# Side-chain replacements in a minibinder for an Alcanivorax copper-binding protein

The target is a copper-binding protein from Alcanivorax sp., possibly a single domain of it. Its site spans helix, strand and loop surfaces, mixing nonpolar side chains with charged ones.

Target: MFVNLFFLVQPSEAHGILPDEIPMAAGTALRDHGNLPSRTAVFSDHWTPNALTVDQGQALILALDNASPEWHLFALVDDVALRDQNLIHQLMPDLRKDYPNTRLSEPGTTVQIPWRFDMAGQYTVHCVRADHQQHSPVLTITVHPISPH

Starting binder: QKKKKKIKKKIIEIIEDEIIMLLIERQYYRRNGANDKINKKIIKKMKPLKIILEILKRQVKKQ

Here is the predicted structure of the unmutated complex.
């Protein structure tokens, strides 16, 4: 139950204290990304490329170029996180904020997600904007496990 | 009256930020072995925040 609005007026200090690394569903969000290599995907009515392959443990900047005429909320997720974020943005369709795995992307801009892919598996980028969710083109990111040789 | 509207808009922003932090918390706990009890507790925290948010957004629209 949420009853103390005075406490809410001051939580900017709590929200402003995000760690440099935030473990999430698709890997670890990085705050300080120094000299990380970039991987680029361009969005129009589809992704180009529509798939990327990375090695487990790789840190990079995922650069997402919005070449469409619409704004998007690009989210890097697994299946469960996608369902959660889709629900949140359906319940609050006016919510337009960046957060560690999610970027508000205006037409003609490039947004950046600094990331380390800690866990092998398959992850995706979707637009989680409420009116885009049923037909959002998907960028697939395959994270290969470390191969013993 | 303008100052009260500005305060309500600030509270809306704080509530939206809290909902985003709860979303991030769910992803963190799921990755670190969270169970259904933790997930249900987070959802219960979100429900009253949404209600307050809707009330405040309606009040701001009325001016």
């Amino acid at each position: 139950m949420f009853v103390n609005l005075f406490f809410l007026v001051q939580p900017s200090e709590a929200h402003g204290i995000l760690p440099d690394e935030i473990p999430m569903a698709a890997g670890t969000a990085l705050r300080d990304h120094g000299n990380l290599p970039s991987r680029t995907a361009v969005f129009s009515d589809h992704w180009t490329p529509n798939a990327l392959t990375v090695d487990q443990g790789q840190a990079l900047i995922l650069a997402l170029d919005n070449a469409s005429p619409e704004w998007h909320l690009f989210a890097l997720v697994d299946d469960v996180a996608l369902r959660d974020q889709n629900l949140i943005h359906q319940l609050m369709p006016d919510l337009r904020k960046d957060y560690p795995n999610t970027r508000l992307s205006e037409p003609g801009t490039t947004v950046q997600i600094p990331w380390r892919f800690d866990m092998a598996g398959q992850y995706t980028v979707h637009c989680v904007r409420a009116d885009h969710q049923q037909h959002s083109p998907v960028l697939t990111i395959t994270v290969h496990p470390i191969s013993p040789h | 009256q303008k100052k009260k509207k500005k305060i309500k808009k600030k509270i809306i922003e704080i509530i939206e930020d809290e909902i985003i932090m709860l979303l991030i918390e769910r992803q963190y706990y799921r990755r670190n072995g969270a169970n259904d009890k933790i997930n249900k507790k987070i959802i219960k925290k979100m429900k009253p925040l949404k209600i307050i948010l809707e009330i405040l957004k309606r009040q701001v629209k009325k001016q």

All structures and binding effects described here are computed, not measured. Each mutant is made from and compared with the reference, the best design so far. Replacements are always in the 63-residue binder, whose first helix supplies most of the starting interface.

## Mutant 1

The replacements are E to D at position 18, R to P at 26 and Q to F at 27. E18 has no steady partner, R26 pairs with target D84, and Q27 hydrogen-bonds to target Q85 and the A25 backbone. The mutant ranks far worse and cannot be placed reliably. Proline may disrupt the helix, and phenylalanine lacks glutamine's polar group.

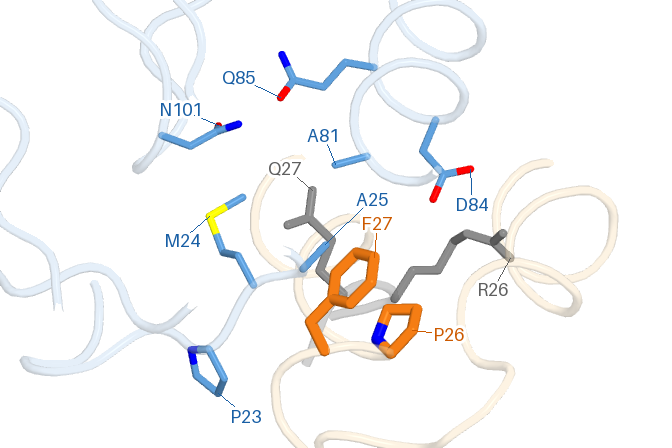
Q to F at 27 and R to P at 26 near target A25, D84 and Q85, with old side chains gray, new ones orange and the target blue. These views use one predicted model apiece and draw its polar contacts as dashes; only those that persist from model to model count as bonds in the text.

## Mutant 2

This mutant combines I to T at position 19, R to Q at 31 and K to L at 57. I19 rests on target I88 and M92, R31 forms a salt bridge with target D118, and K57 grazes target D94. A large loss is predicted, with no dependable binding mode. Reduced nonpolar surface at 19 and lost charge at 31 could both contribute.

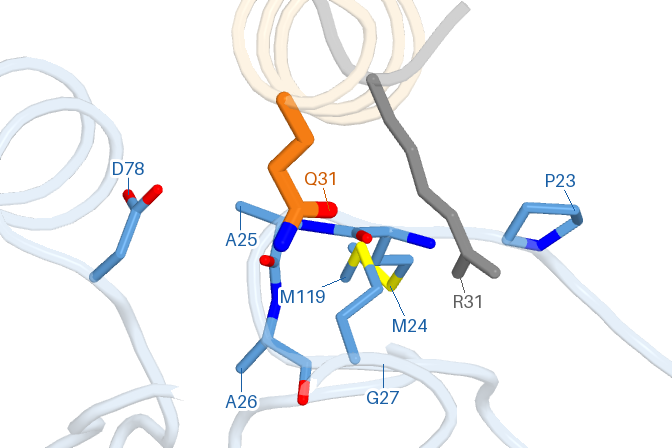
R to Q at 31 near target P23, M24 and G27, overlaid on the reference pose.

## Mutant 3

R to H at position 31 is tested alone. Besides pairing with target D118, R31 hydrogen-bonds to T28 and the M24 and G27 backbones. The mutant is predicted to bind worse, and its placement is uncertain. In this background, shorter, mostly neutral histidine apparently cannot stand in for arginine.

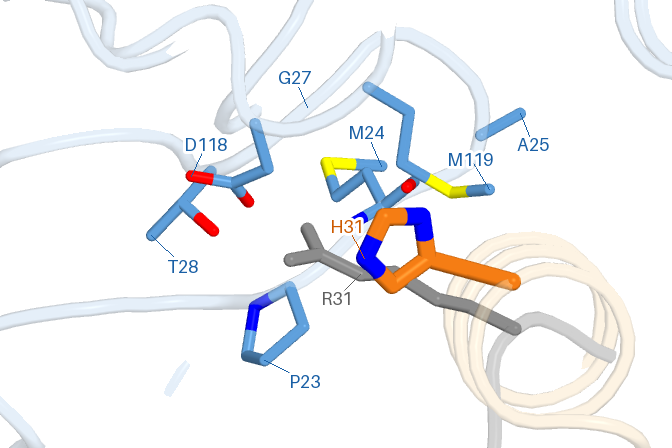
R to H at 31 near target G27, T28 and D118.

## Mutant 4

E to D at position 18 and Q to F at 27 return, with I to T at 20. I20 lies against target L95 and Y99, and Q27 against target M24, A25 and A81. The mutant comes out far behind in the prediction, without a trustworthy pose. Proline is absent, so it need not be the only problem in mutant 1.

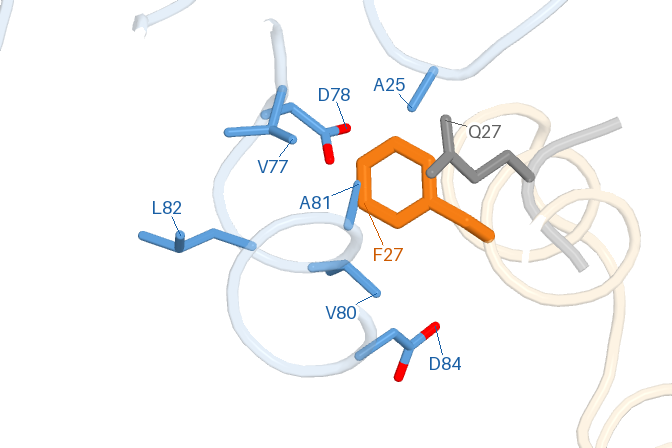
Q to F at 27 near target A25, D78 and A81, overlaid on the reference pose.

## Mutant 5

Y to V at position 28 removes a ring that leans on target P23. The ranking is essentially unchanged, and the reference stays. The binder shifts, with valine only brushing target V3, I22 and P23, while R31 gains contact with target M24. The ring seems dispensable.

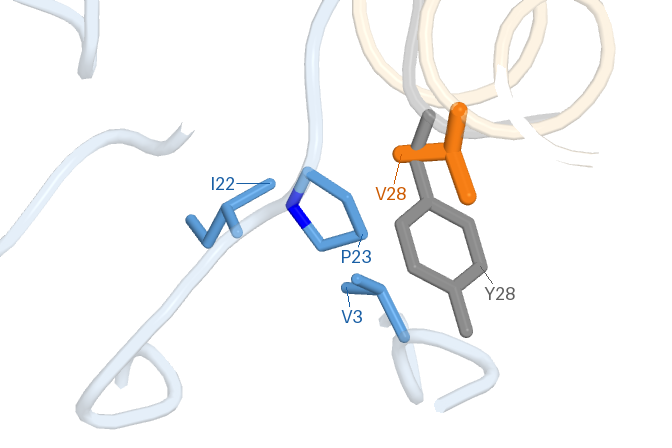
Y to V at 28 near target V3, I22 and P23.

## Mutant 6

Here the replacements are I to E at position 14, I to K at 24 and R to K at 30. I14 has no lasting contact, I24 touches target M24 and P100, and R30 pairs with target D78. The mutant ranks far worse, leaving the complex ill-defined. A charge against the nonpolar neighbors of position 24 is one plausible cause.

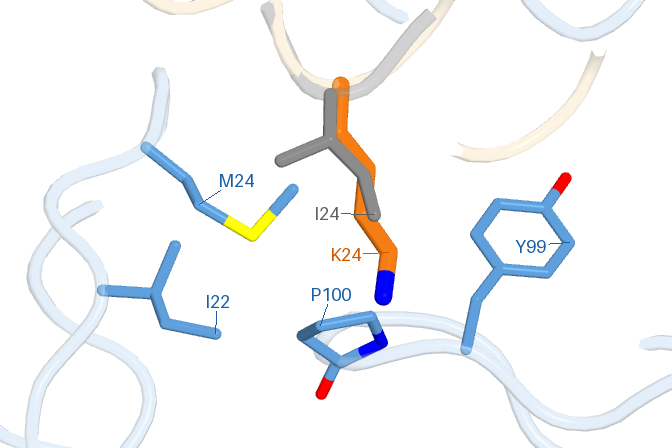
I to K at 24 near target M24 and P100, overlaid on the reference pose.

## Mutant 7

E to D at position 16 accompanies I to V at 24 and R to Y at 30. E16 touches target L95, I24 target M24 and P100, and R30 target D78 and V80. The combination is expected to hurt greatly, and no convincing pose emerges. Shortened side chains and a lost salt bridge may share the blame.

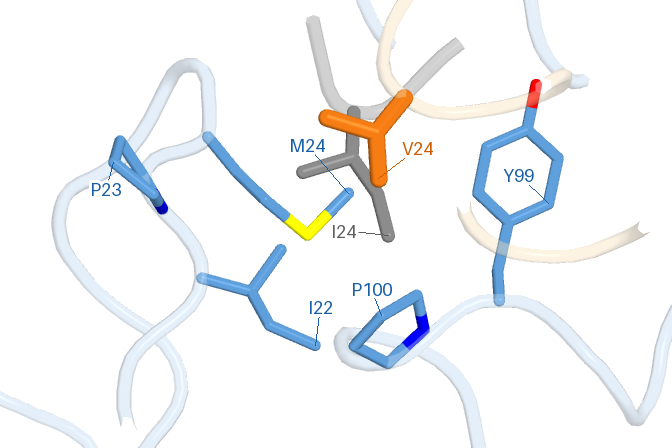
I to V at 24 near target M24 and P100.

## Mutant 8

E to K at position 54 reverses the charge of a second-helix residue with no steady target contact. This is a predicted gain, and the mutant becomes the reference. K54 now lies against target L91, and the binder shifts so that R31 packs against target M24. Lysine's hydrocarbon stem probably helps cover the leucine.

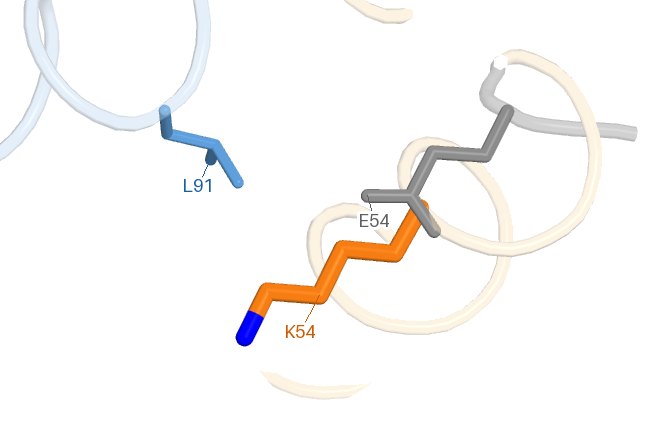
E to K at 54 beside target L91.

## Mutant 9

The replacements are L to F at position 23, R to H at 31 and K to R at 41. L23 contacts target D84, Q85 and Y99, R31 pairs with target D118, and K41 has no stable partner. The mutant is predicted to bind better, and all three replacements carry forward.

F23 additionally reaches target A81 and I88, while R41 stays unengaged. H31 bonds to the target M24 and G27 backbones but loses the salt bridge, and Q27 loses its hydrogen bonds. The ring may fill space well enough to compensate, though no mutant isolates it. Histidine, unfavorable alone in mutant 3, is tolerated in this setting.

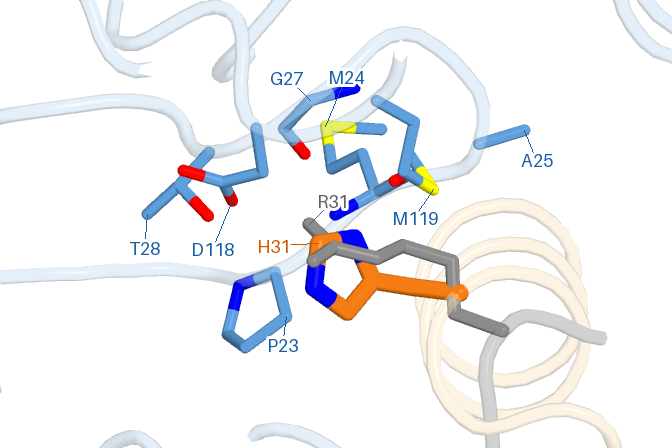
R to H at 31 near target M24, G27 and D118.

## Mutant 10

I to L at position 20 comes with K to E at 37 and K to M at 50. I20 touches target M92, L95 and Y99, K37 nothing steadily, and K50 target L91. The mutant ranks worse. L20 loses target M92, M50 keeps L91, and E37 stays free. These small differences do not identify the cause.

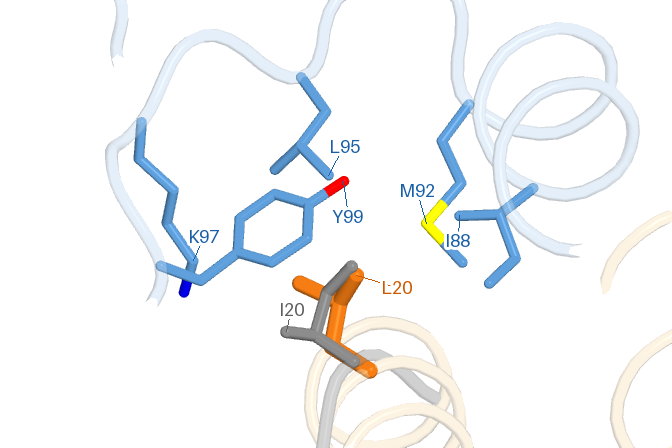
I to L at 20 near target M92, L95 and Y99.

## Mutant 11

Q to E at position 27 charges a residue lying against target M24, A25 and A81. Predicted binding is about the same, so the reference stands. E27 hydrogen-bonds to the target A25 backbone but sits near acidic D78 and D84. The bond and the repulsion may roughly cancel.

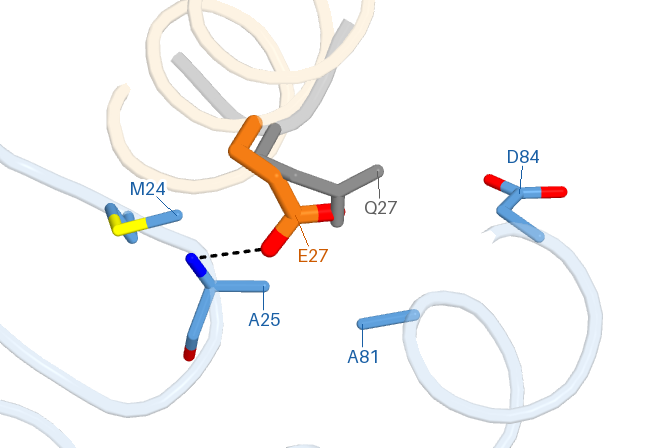
Q to E at 27 near target M24, A25 and D84.

## Mutant 12

I to L at position 20 and K to M at 50 recur, with Q to N at 27. The original residues contact target M92, L95 and Y99 (I20), L91 (K50), and M24, A25 and A81 (Q27). A large predicted loss follows, with no reliable placement. Asparagine may be too short, though both other replacements also appear in unfavorable mutant 10.

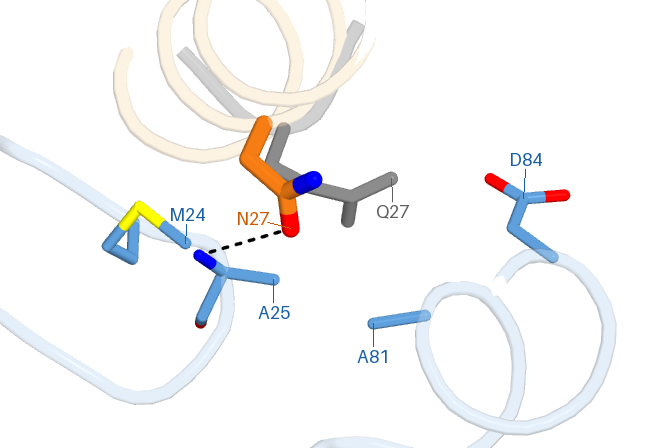
Q to N at 27 near target M24, A25 and A81.

## Mutant 13

K to Y at position 50 replaces a flexible side chain resting on target L91. The mutant is predicted to bind far worse. The binder adopts a different pose, with Y50 against target M92 and D94 and bonded to the D94 backbone. The bulky ring may not fit the earlier arrangement, and its new contacts do not compensate.

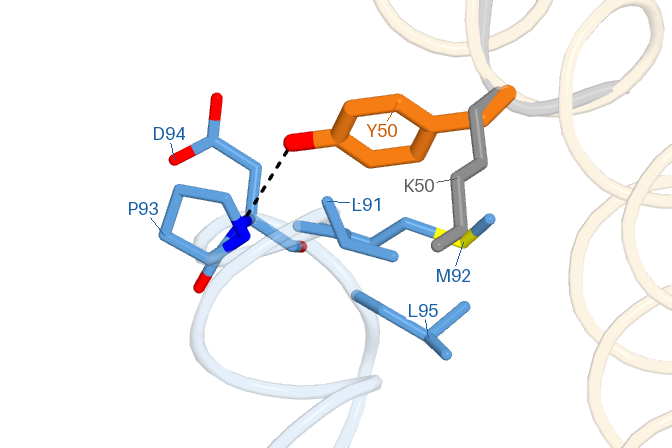
K to Y at 50 near target L91, M92 and D94, with the old binder overlaid on the new pose.

## Mutant 14

This mutant has K to E at position 10, E to Q at 25 and H to K at 31. Of these, only H31 steadily touches the target, at P23, M24, G27, D118 and M119. It comes out far behind in the prediction. K31 instead contacts target A25 and D78, and the shifted binder loses the I19 contact with target I88 and the D17 salt bridge to target K97. Lysine may pull the helix out of register.

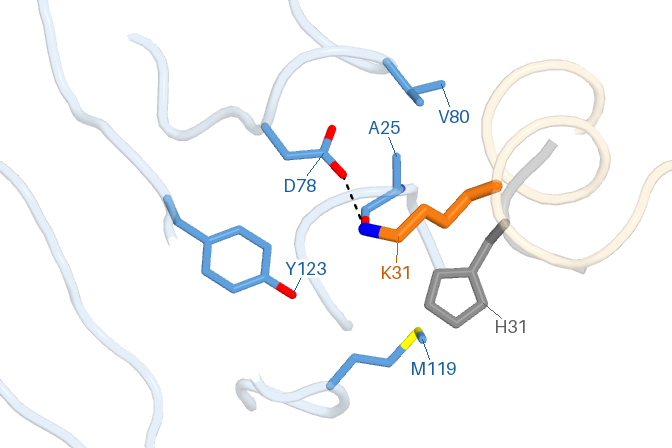
H to K at 31 near target A25, D78 and M119, with the old binder overlaid on the new pose.

## Mutant 15

E to Q at position 25 and H to K at 31 now join R to K at 41. Again only H31 starts with steady contacts, including the target M24 and G27 backbones. The mutant ranks far worse, and its pose is unresolved. Suspicion falls on K31, although Q25 is also shared with mutant 14.

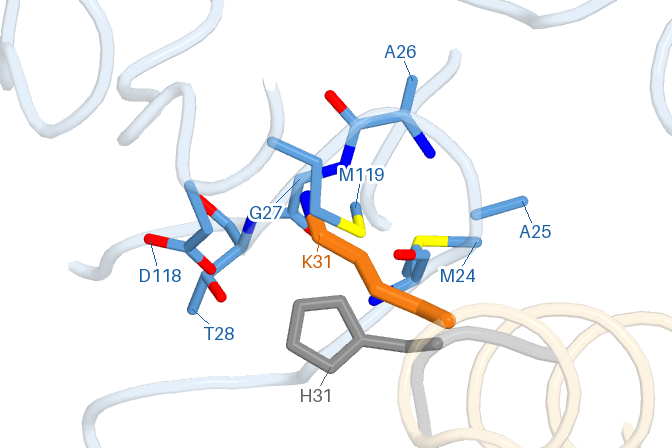
H to K at 31 near target M24, G27 and D118, overlaid on the reference pose.

## Mutant 16

The replacements are I to L at position 20, R to K at 26 and Q to E at 27. I20 contacts target M92, L95 and Y99, R26 pairs with target D84, and Q27 touches target M24, A25 and A81. Together they are expected to help, and this mutant becomes the reference.

L20 keeps isoleucine's partners and adds target K97, K26 preserves the salt bridge, and E27 bonds to the target A25 backbone. E27 alone makes little difference and L20 also occurs in losing mutants, so the gain may depend on the combination.

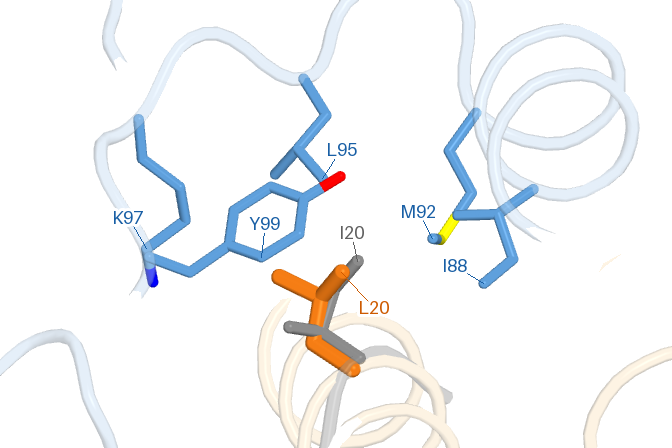
I to L at 20 near target M92, L95, K97 and Y99.

## What the predictions favor

Mutant 16 is the best design overall, ranking far better than the start with a confidently modelled interface. It carries the replacements from mutants 8, 9 and 16.

Final binder: QKKKKKIKKKIIEIIEDEILMLFIEKEYYRHNGANDKINKRIIKKMKPLKIILKILKRQVKKQ

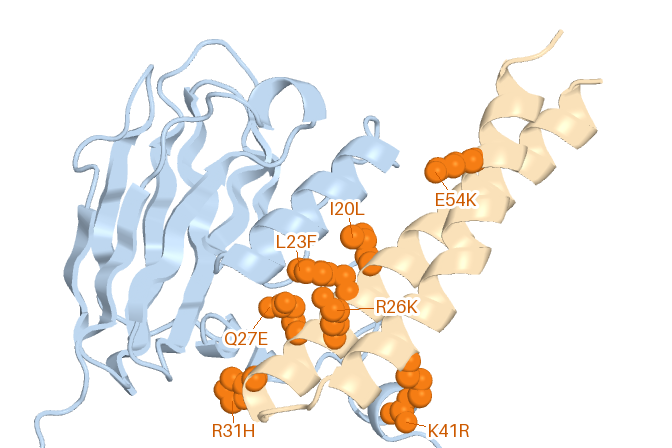
The final complex, with the target pale blue, the binder pale orange and side chains that differ from the start as orange spheres.

The predictions favor a nonpolar core of binder I19, L20, F23 and I24 over target I88, M92, L95, Y99 and P100. Around it, binder D17 pairs with target K97, while positive side chains at 26 and 30 meet target D84 and D78. Position 27 accepts glutamine or glutamate. Position 31 suits arginine or, in the later background, histidine against target P23, M24, D118 and M119. On the second helix, K50, L53 and K54 cover target L91.

Tyrosine at 50 is the clearest thing to avoid. On weaker evidence from combined replacements, the predictions also disfavor polar side chains at 19, 20 and 24, proline at 26, phenylalanine or asparagine at 27, and lysine or glutamine at 31.